# Mutating a minibinder against SET and MYND domain-containing protein 4

Our target was SET and MYND domain-containing protein 4 from snakes (Serpentes), possibly just one domain of it.

Target sequence: MARIAALIIFFLSQCPDQSLELLQKCRLDAERFLSPAHLRMGEIEDHLARAYAAMGRWQEAAGHLRRSIQAVEAHFGPSSIEAGQELFKLAQVLFNGRVASGALQAVQRAEAVLSVHLGTQNVQLQELREMRACLEGLLRTSPAAPAQLL

Starting minibinder: MSSSEAREILIEVVVDFMEELKEEGRKPTAEEVRELFRELREILDPSEPTEQNEIKKEIVDQLMEEVDKSDSDDPSALSIMVAVLALLLIIV

Co-folded model of the target and the binder:
């Protein structure tokens, strides 16, 4: 299972625009058997988010990640490591998309969940702390322009 | 053959195909993809006619029709079709 998931990601990442088109068709086919909130639909949403992020379409990527998070939380619980991993992706996408307050909220949620599961020196927690420090500093010094990050 | 046995064999065949392409750093030809799809149908045809297995047959047939169109000679599109097939085999 882990091997095939990594292969799918590798292949789809080579051509994000073509992947997007075929993933939308894949979602339509899967809707014949699965509810929109099913974990397997969440996996398709995660792939869609990855394709949009690869194209720099951060808002679309975030939208699909929020749908993936809903499915993951429903299946594994809101405090699961799986939910934390999805929240980490959302934080990265919002940070790259320069949505400062949304990114800070996602970072805080991801830290809260992942800190229960991971050691304090874990690389993902370090990255979340760095993003948090950056976002808190930026929002403190630039209250009039919260939507732009440098 | 049971539905779960067929699923495991289908996944193994697709994984082997994808790993070979990745290790060689190349993209598939249309003929290689048709051979893959034929092999998947050979596994599915004698399998129990469950709803899941019939859906898998339909998916393979639809993707094979797309490969047979002239627009599907693009090696990148063929690679993406294989990845989407793999995803659908996992999902179903």
């Amino acid at each position: 299972m882990a091997r095939i998931a990594a292969l799918i990601i590798f292949f789809l990442s080579q051509c994000p625009d073509q992947s997007l088109e075929l993933l939308q068709k894949c979602r339509l086919d899967a809707e014949r058997f699965l509810s929109p909130a099913h974990l397997r639909m969440g996996e398709i949403e995660d792939h869609l988010a990855r394709a949009y992020a690869a194209m720099g379409r951060w808002q679309e990527a975030a939208g699909h990640l929020r749908r993936s998070i809903q499915a993951v939380e429903a299946h594994f619980g809101p405090s699961s490591i799986e939910a934390g991993q999805e929240l980490f992706k959302l934080a990265q996408v919002l940070f790259n998309g320069r949505v400062a307050s949304g990114a800070l909220q996602a970072v805080q949620r991801a830290e809260a969940v992942l800190s229960v599961h991971l050691g304090t020196q874990n690389v993902q927690l370090q990255e979340l702390r760095e993003m948090r420090a950056c976002l808190e500093g930026l929002l403190r010094t630039s209250p009039a322009a919260p939507a732009q990050l440098l | 053959m049971s539905s779960s046995e067929a699923r495991e064999i289908l996944i193994e065949v697709v994984v082997d195909f994808m790993e070979e392409l990745k290790e060689e750093g190349r993209k598939p030809t249309a003929e290689e993809v048709r051979e893959l799809f034929r092999e998947l149908r050979e596994i599915l045809d004698p399998s129990e006619p469950t709803e899941q297995n019939e859906i898998k047959k339909e998916i393979v047939d639809q993707l094979m029709e797309e490969v047979d169109k002239s627009d599907s000679d693009d090696p990148s599109a063929l690679s993406i079709m294989v990845a989407v097939l793999a995803l659908l085999l996992i999902i179903v």

Every structure and every effect on binding here was a computed prediction, and none was measured.

## Trial 1: Positions 87 and 90

We began with p.Leu87Ile/p.Ile90Val, which outperformed the starting design in silico. Both positions lay on the binder's fourth helix. Leu87 had rested against the target's Ile8 and His47, whereas Ile87 kept Ile8 and exchanged the histidine for Cys26 and Ile44. At position 90, valine kept the target's Ile4 and traded Met1 for Arg40. The binder's Ile91 also picked up the target's Leu34.

Isoleucine branches close to the backbone, and that shape may have suited this largely nonpolar patch, though we could not divide the credit between the mutations. This variant became the current lead, the design to build on and compare against.

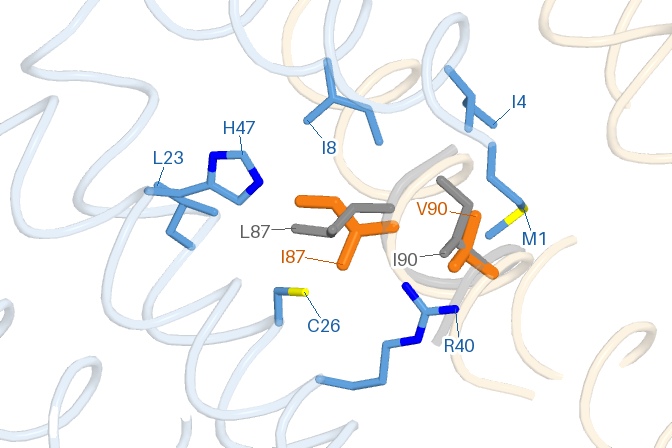
Binder mutations p.Leu87Ile/p.Ile90Val near target Ile4, Ile8, Cys26, Arg40 and His47, with old side chains in gray, new ones in orange and target residues in blue. The close-ups each come from a single predicted structure, whose polar contacts are dashed; a bond that most other predictions lack is treated as absent in the text.

## Trial 2: Positions 11, 59 and 83

Next came p.Ile11Lys/p.Ile59Leu/p.Ala83Lys, and it underperformed the current lead in silico by a wide margin. The variant could not be placed reliably on the target, so we had only the old contacts to read. The binder's Ile11, on the first helix, had grazed the target's Ile4. Its Ile59, on the third, had no consistent partner, and its Ala83, on the fourth, had sat against the target's Leu12. Either lysine could have brought a charge into nonpolar surroundings, but this trial could not single one out.

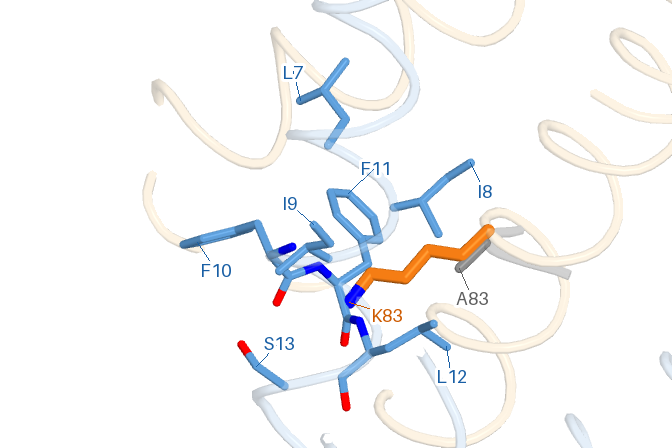
Binder mutation p.Ala83Lys, laid onto the earlier design's pose, near target Ile8, Phe11 and Leu12.

## Trial 3: Position 92

On its own, p.Val92Arg underperformed badly in silico. Val92, the binder's last residue, had leaned on the target's Phe33, and with arginine there the complex had no dependable arrangement. Perhaps the aromatic ring was better served by a compact nonpolar neighbor, or perhaps the new positive charge was unwelcome near the target's Arg40. Valine stayed.

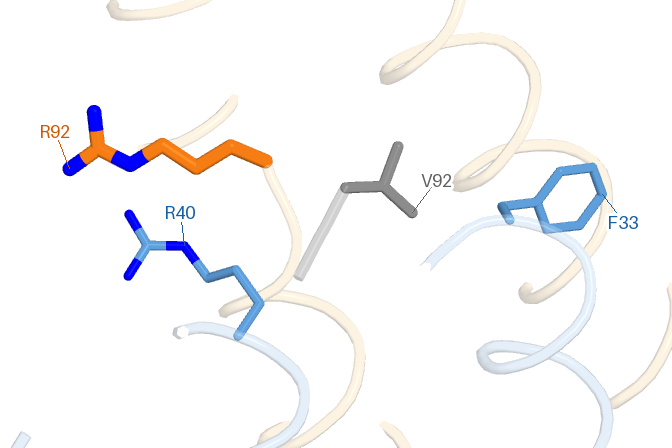
Binder mutation p.Val92Arg beside target Phe33 and Arg40.

## Trial 4: Position 83

Here p.Ala83Lys appeared alone, and it heavily underperformed the current lead in silico. Alanine had offered the target's Leu12 just a methyl group. With lysine's long, charged side chain, no trustworthy complex emerged. So this mutation was enough to produce the kind of loss we saw in trial 2. But was the trouble its charge or its size?

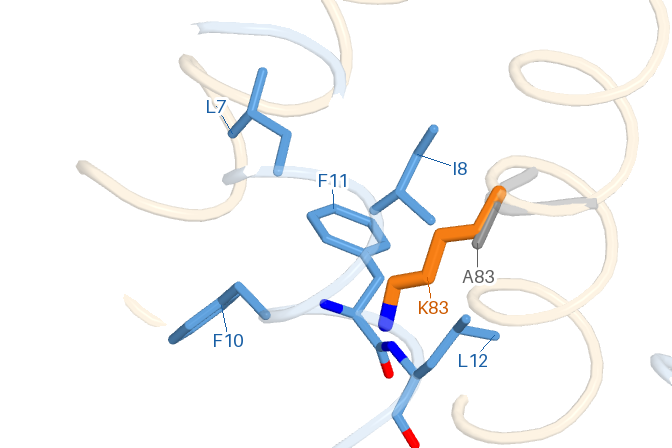
Binder mutation p.Ala83Lys, laid onto the earlier design's pose, among target Leu7, Ile8, Phe11 and Leu12.

## Trial 5: Position 83

With p.Ala83Leu, the design underperformed in silico, again by a large margin. You might have expected leucine to make a good hydrophobic partner for the target's Leu12, yet the binder's placement became uncertain here too. Since a charged and an uncharged replacement both fared so poorly, the simplest inference was lack of room. The binder's fourth helix probably lay too close to the target here for much more than alanine.

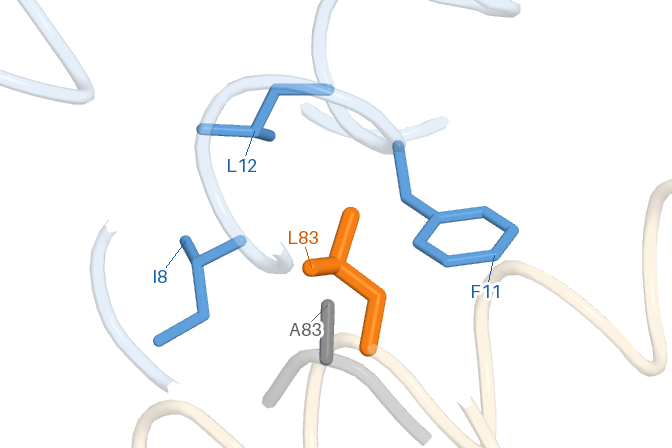
Binder mutation p.Ala83Leu facing target Ile8, Phe11 and Leu12.

## Trial 6: Positions 83 and 90

The pair p.Ala83Lys/p.Val90Met greatly underperformed the current lead in silico. Previously, the binder's Ala83 had met the target's Leu12, and its Val90 had met Ile4 and Arg40. The variant gave no reliable contacts to compare. Because Lys83 alone did similar damage, we learned little about methionine at position 90.

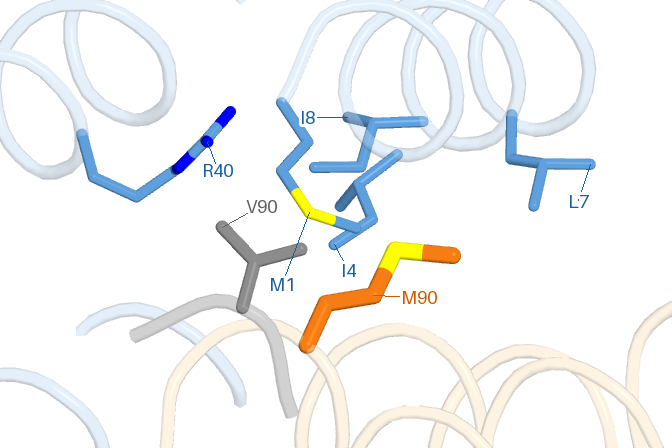
Binder mutation p.Val90Met near target Met1, Ile4 and Arg40.

## Trial 7: Positions 22 and 83

For p.Lys22Gln/p.Ala83Lys, the result was another steep underperformance in silico. Lys22, on the binder's first helix, had lain against the target's Phe10. Glutamine removed its charge while keeping a fairly long polar side chain, but without a credible complex we could not see where it went. Crowding at binder position 83 was the likelier cause.

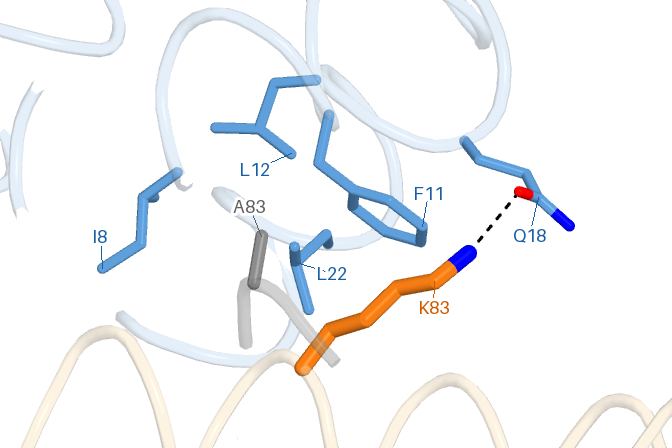
Binder mutation p.Ala83Lys near target Ile8, Phe11 and Leu12.

## Trial 8: Position 22

The single mutation p.Lys22Leu matched the current lead in silico, more or less. Leucine rested on the target's Phe10 just as lysine had, and the binder's Glu19 added a packing contact with the target's Arg3. Remember that lysine carries a hydrocarbon stem beneath its charged tip. That stem may already have supplied what the ring could use. The current lead kept Lys22.

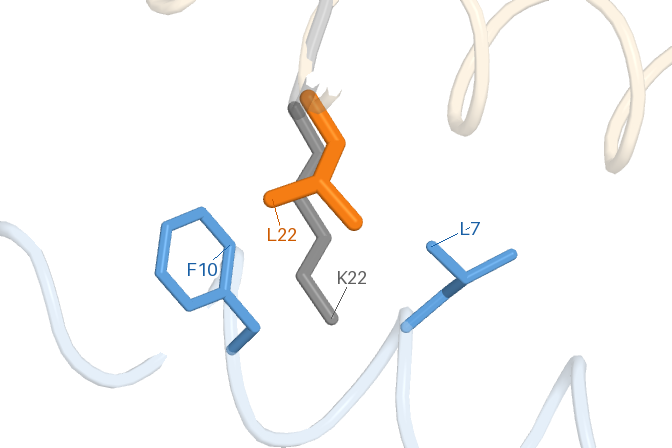
Binder mutation p.Lys22Leu beside target Leu7 and Phe10.

## Trial 9: Positions 55 and 83

When p.Ile55Leu/p.Ala83Lys was tried, it underperformed severely in silico. Ile55, on the binder's third helix, had touched the target's Phe33, the ring also contacted by the binder's Val92. Leucine preserved the size and nonpolar character, but the variant found no convincing position on the target. Any effect of that subtle change was hidden behind Lys83.

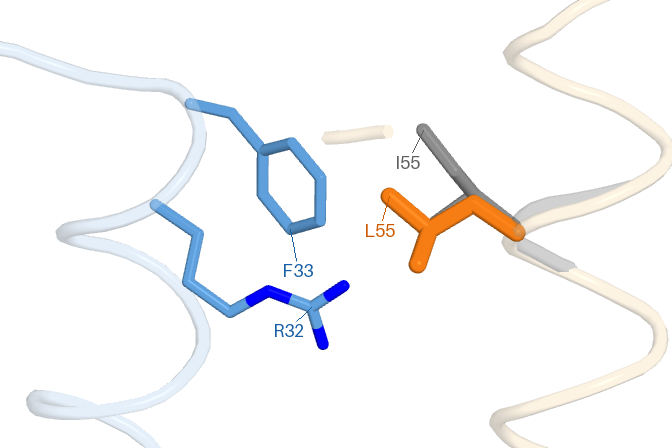
Binder mutation p.Ile55Leu, laid onto the earlier design's pose, next to target Arg32 and Phe33.

## Trial 10: Positions 80, 83 and 91

The triple mutant p.Ile80Val/p.Ala83Lys/p.Ile91Val underperformed in silico, falling far behind the current lead. The binder's Ile80 had nestled among the target's Leu12, Gln18, Ser19 and Leu22. Farther along the same helix, Ile91 had reached the target's Leu34, Arg40 and Ile44. Each valine removed one carbon, but with Lys83 present and the modelled complex unreliable, neither could be judged.

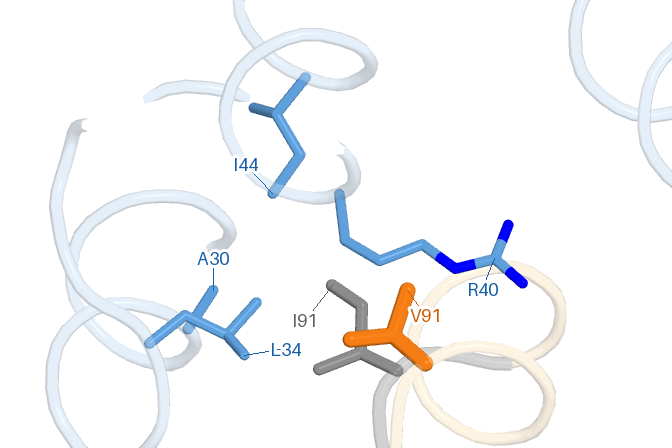
Binder mutation p.Ile91Val, laid onto the earlier design's pose, near target Leu34, Arg40 and Ile44.

## Trial 11: Positions 11 and 83

In silico, p.Ile11Lys/p.Ala83Lys also underperformed by a long way. This was trial 2 without the change at binder position 59, and again the binder could not be positioned with any certainty. Ile11 had only brushed the target's Ile4, while Ala83 had pressed against Leu12. Lys83 sufficed to account for the loss, leaving the effect of Lys11 unknown.

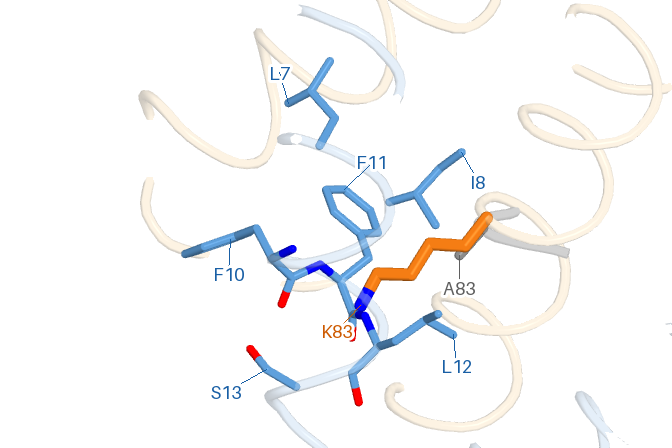
Binder mutation p.Ala83Lys, laid onto the earlier design's pose, beside target Ile8, Phe11 and Leu12.

## Trial 12: Position 27

Then came p.Lys27Arg, which sharply underperformed the current lead in silico. Lys27 sat in a binder loop and made only glancing contact with the target's Gln14 and Cys15. Arginine kept both the positive charge and those faint contacts, so the contacts did not explain the result. Notice how costly a conservative swap at the rim turned out to be in the prediction. Lysine was retained.

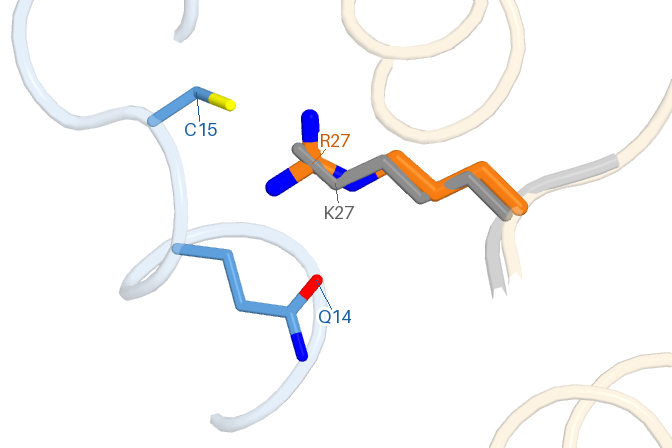
Binder mutation p.Lys27Arg near target Gln14 and Cys15.

## Trial 13: Position 22

Back on the first helix, p.Lys22Val roughly tied with the current lead in silico. Valine kept lysine's contact with the target's Phe10 and added Phe11, without any clear benefit. Taken with the leucine result, this suggested a tolerant position that neither needed its charge nor rewarded extra hydrophobicity. The mutation was not carried forward.

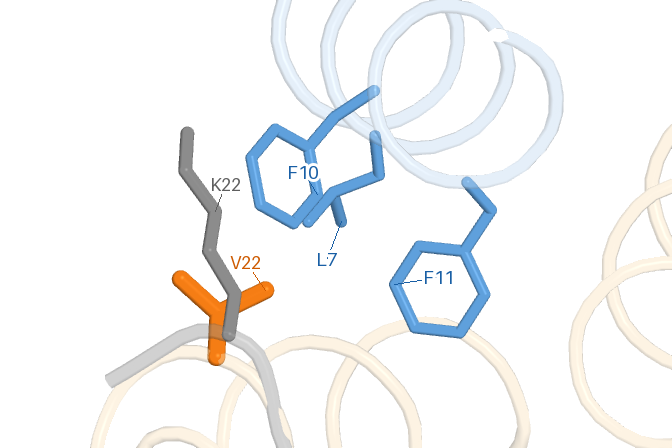
Binder mutation p.Lys22Val beside target Leu7, Phe10 and Phe11.

## Trial 14: Positions 51, 82 and 83

The combination p.Glu51Asp/p.Val82Gly/p.Ala83Lys underperformed drastically in silico. Neither Glu51, on the binder's third helix, nor Val82, on its fourth, had held a regular contact with the target, and the variant yielded no believable complex. Glycine can loosen a helix, which may have added to the trouble. Still, lysine in place of the alanine facing the target's Leu12 was explanation enough.

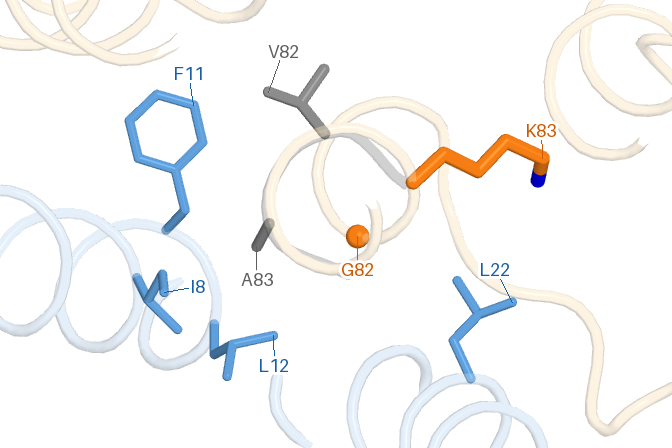
Binder mutations p.Val82Gly/p.Ala83Lys, laid onto the earlier design's pose, near target Ile8, Phe11, Leu12 and Leu22.

## Trial 15: Positions 22, 59 and 90

With p.Lys22Gln/p.Ile59Leu/p.Val90Met, the design outperformed the current lead in silico. The binder's Gln22 kept the target's Phe10 and added Leu7. Leu59 lightly touched the target's Asp29, where isoleucine had lacked a stable partner. Met90 contacted the target's Ile4 and Arg40, just as valine had.

Elsewhere, the binder's Glu19 gained packing against the target's Arg3, and its Ala83 against Ile8. The binder's Val15, Ala86 and Ile91 lost the target's Leu7, Ile4 and Ile44, respectively. The interface may have settled a little differently, but no single mutation could claim the gain. Each had appeared earlier alongside Lys83, so those poor results had been no verdict on them. All three entered the current lead.

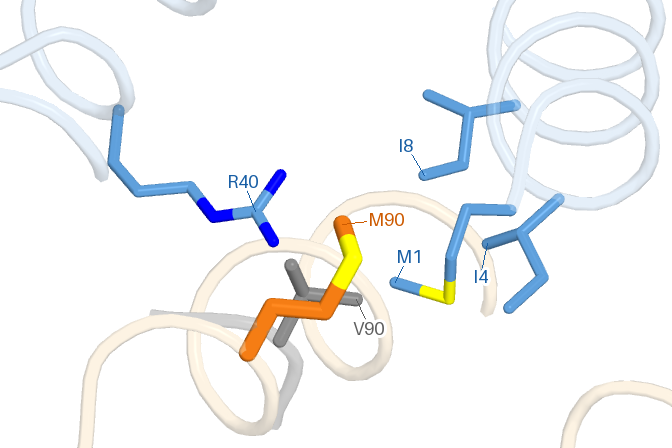
Binder mutation p.Val90Met near target Met1, Ile4, Ile8 and Arg40.

## Trial 16: Position 80

Added to that design, p.Ile80Val outperformed it in silico. Valine kept all of isoleucine's target neighbors: Leu12, Cys15, Gln18, Ser19 and Leu22. What changed was the surroundings. The binder's Ser76 and Ser79 now met the target's Gln14, and its Ala77 lay against Gln18. In exchange, the binder's Asp74 lost a hydrogen bond to the target's Gln18, its Glu19 lost packing with Arg3, and its Gln22 let go of Phe10.

One plausible reading was that the smaller side chain let this end of the helix sit more snugly. Val80 joined the current lead.

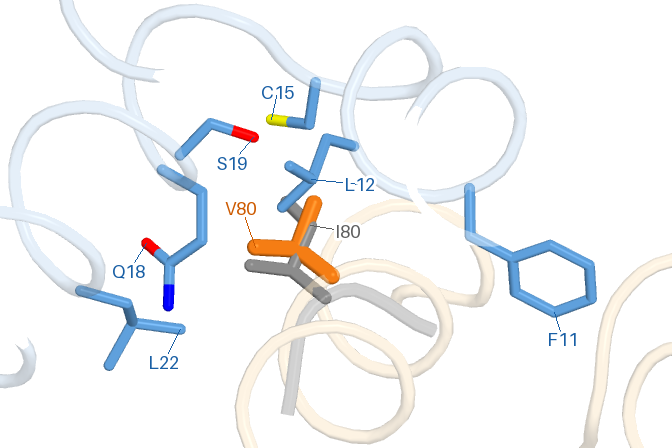
Binder mutation p.Ile80Val among target Leu12, Cys15, Gln18, Ser19 and Leu22.

## Trial 17: Positions 21 and 79

The pair p.Leu21Val/p.Ser79Asn underperformed the current lead in silico. The binder's Val21 still touched the target's Phe11, and its Asn79 kept serine's partners, Phe11 and Gln14. The binder's Val82 even gained a contact with Phe11, so lost contacts could not explain the decline. A shorter side chain on one side of that ring, or a bulkier polar one on the other, may have fitted less well. Neither mutation was kept.

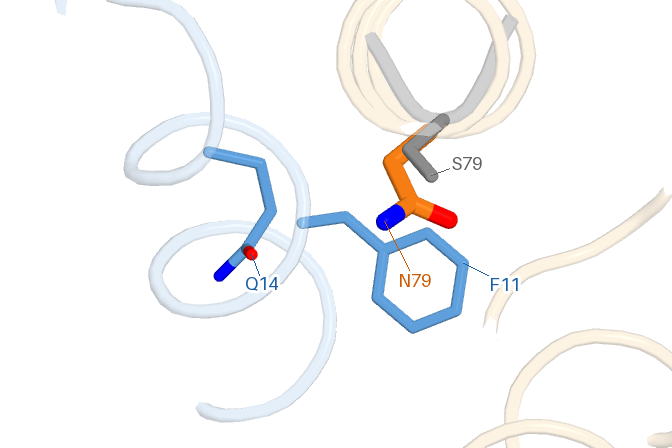
Binder mutation p.Ser79Asn beside target Phe11 and Gln14.

## What this target wanted from a binder

The best design overall came from trial 16. It carried p.Lys22Gln/p.Ile59Leu/p.Ile80Val/p.Leu87Ile/p.Ile90Met relative to the start, which it far outperformed in silico, and its interface was predicted with confidence.

Final sequence: MSSSEAREILIEVVVDFMEELQEEGRKPTAEEVRELFRELREILDPSEPTEQNEIKKELVDQLMEEVDKSDSDDPSALSVMVAVLAILLMIV

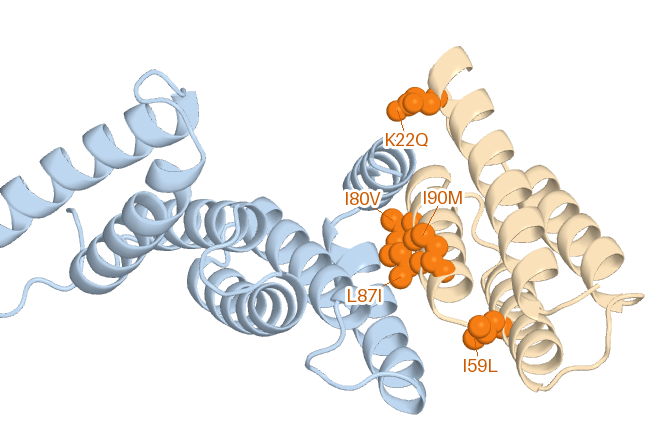
The whole final complex, with the target in pale blue, the binder in pale orange and side chains that differ from the start as orange spheres.

So what did the predictions favor? Above all, they favored a closely fitted, mostly nonpolar fourth helix on the binder. Position 83 needed to stay small, with alanine against the target's Ile8, Phe11 and Leu12, and valine was preferred to isoleucine at position 80. The binder's Val84, Ile87 and Leu88 gathered around the target's Cys26, while Met90 and Ile91 lay along its Arg40. Ile87 and Met90 both arrived with other mutations, so their individual worth remained uncertain.

The favored design also covered the target's aromatic rings, with the binder's Met18, Leu21 and Ser79 on Phe11, and its Ile55 and Val92 on Phe33. Polar contacts completed the interface: a salt bridge from the binder's Glu19 to the target's Arg3, and a hydrogen bond from its Lys27 to the target's Gln14. Binder position 22 accepted charged, polar and nonpolar side chains.

The predictions argued against arginine at binder positions 27 and 92, against pairing Val21 with Asn79, and most consistently against a larger side chain at position 83, whether charged or hydrophobic.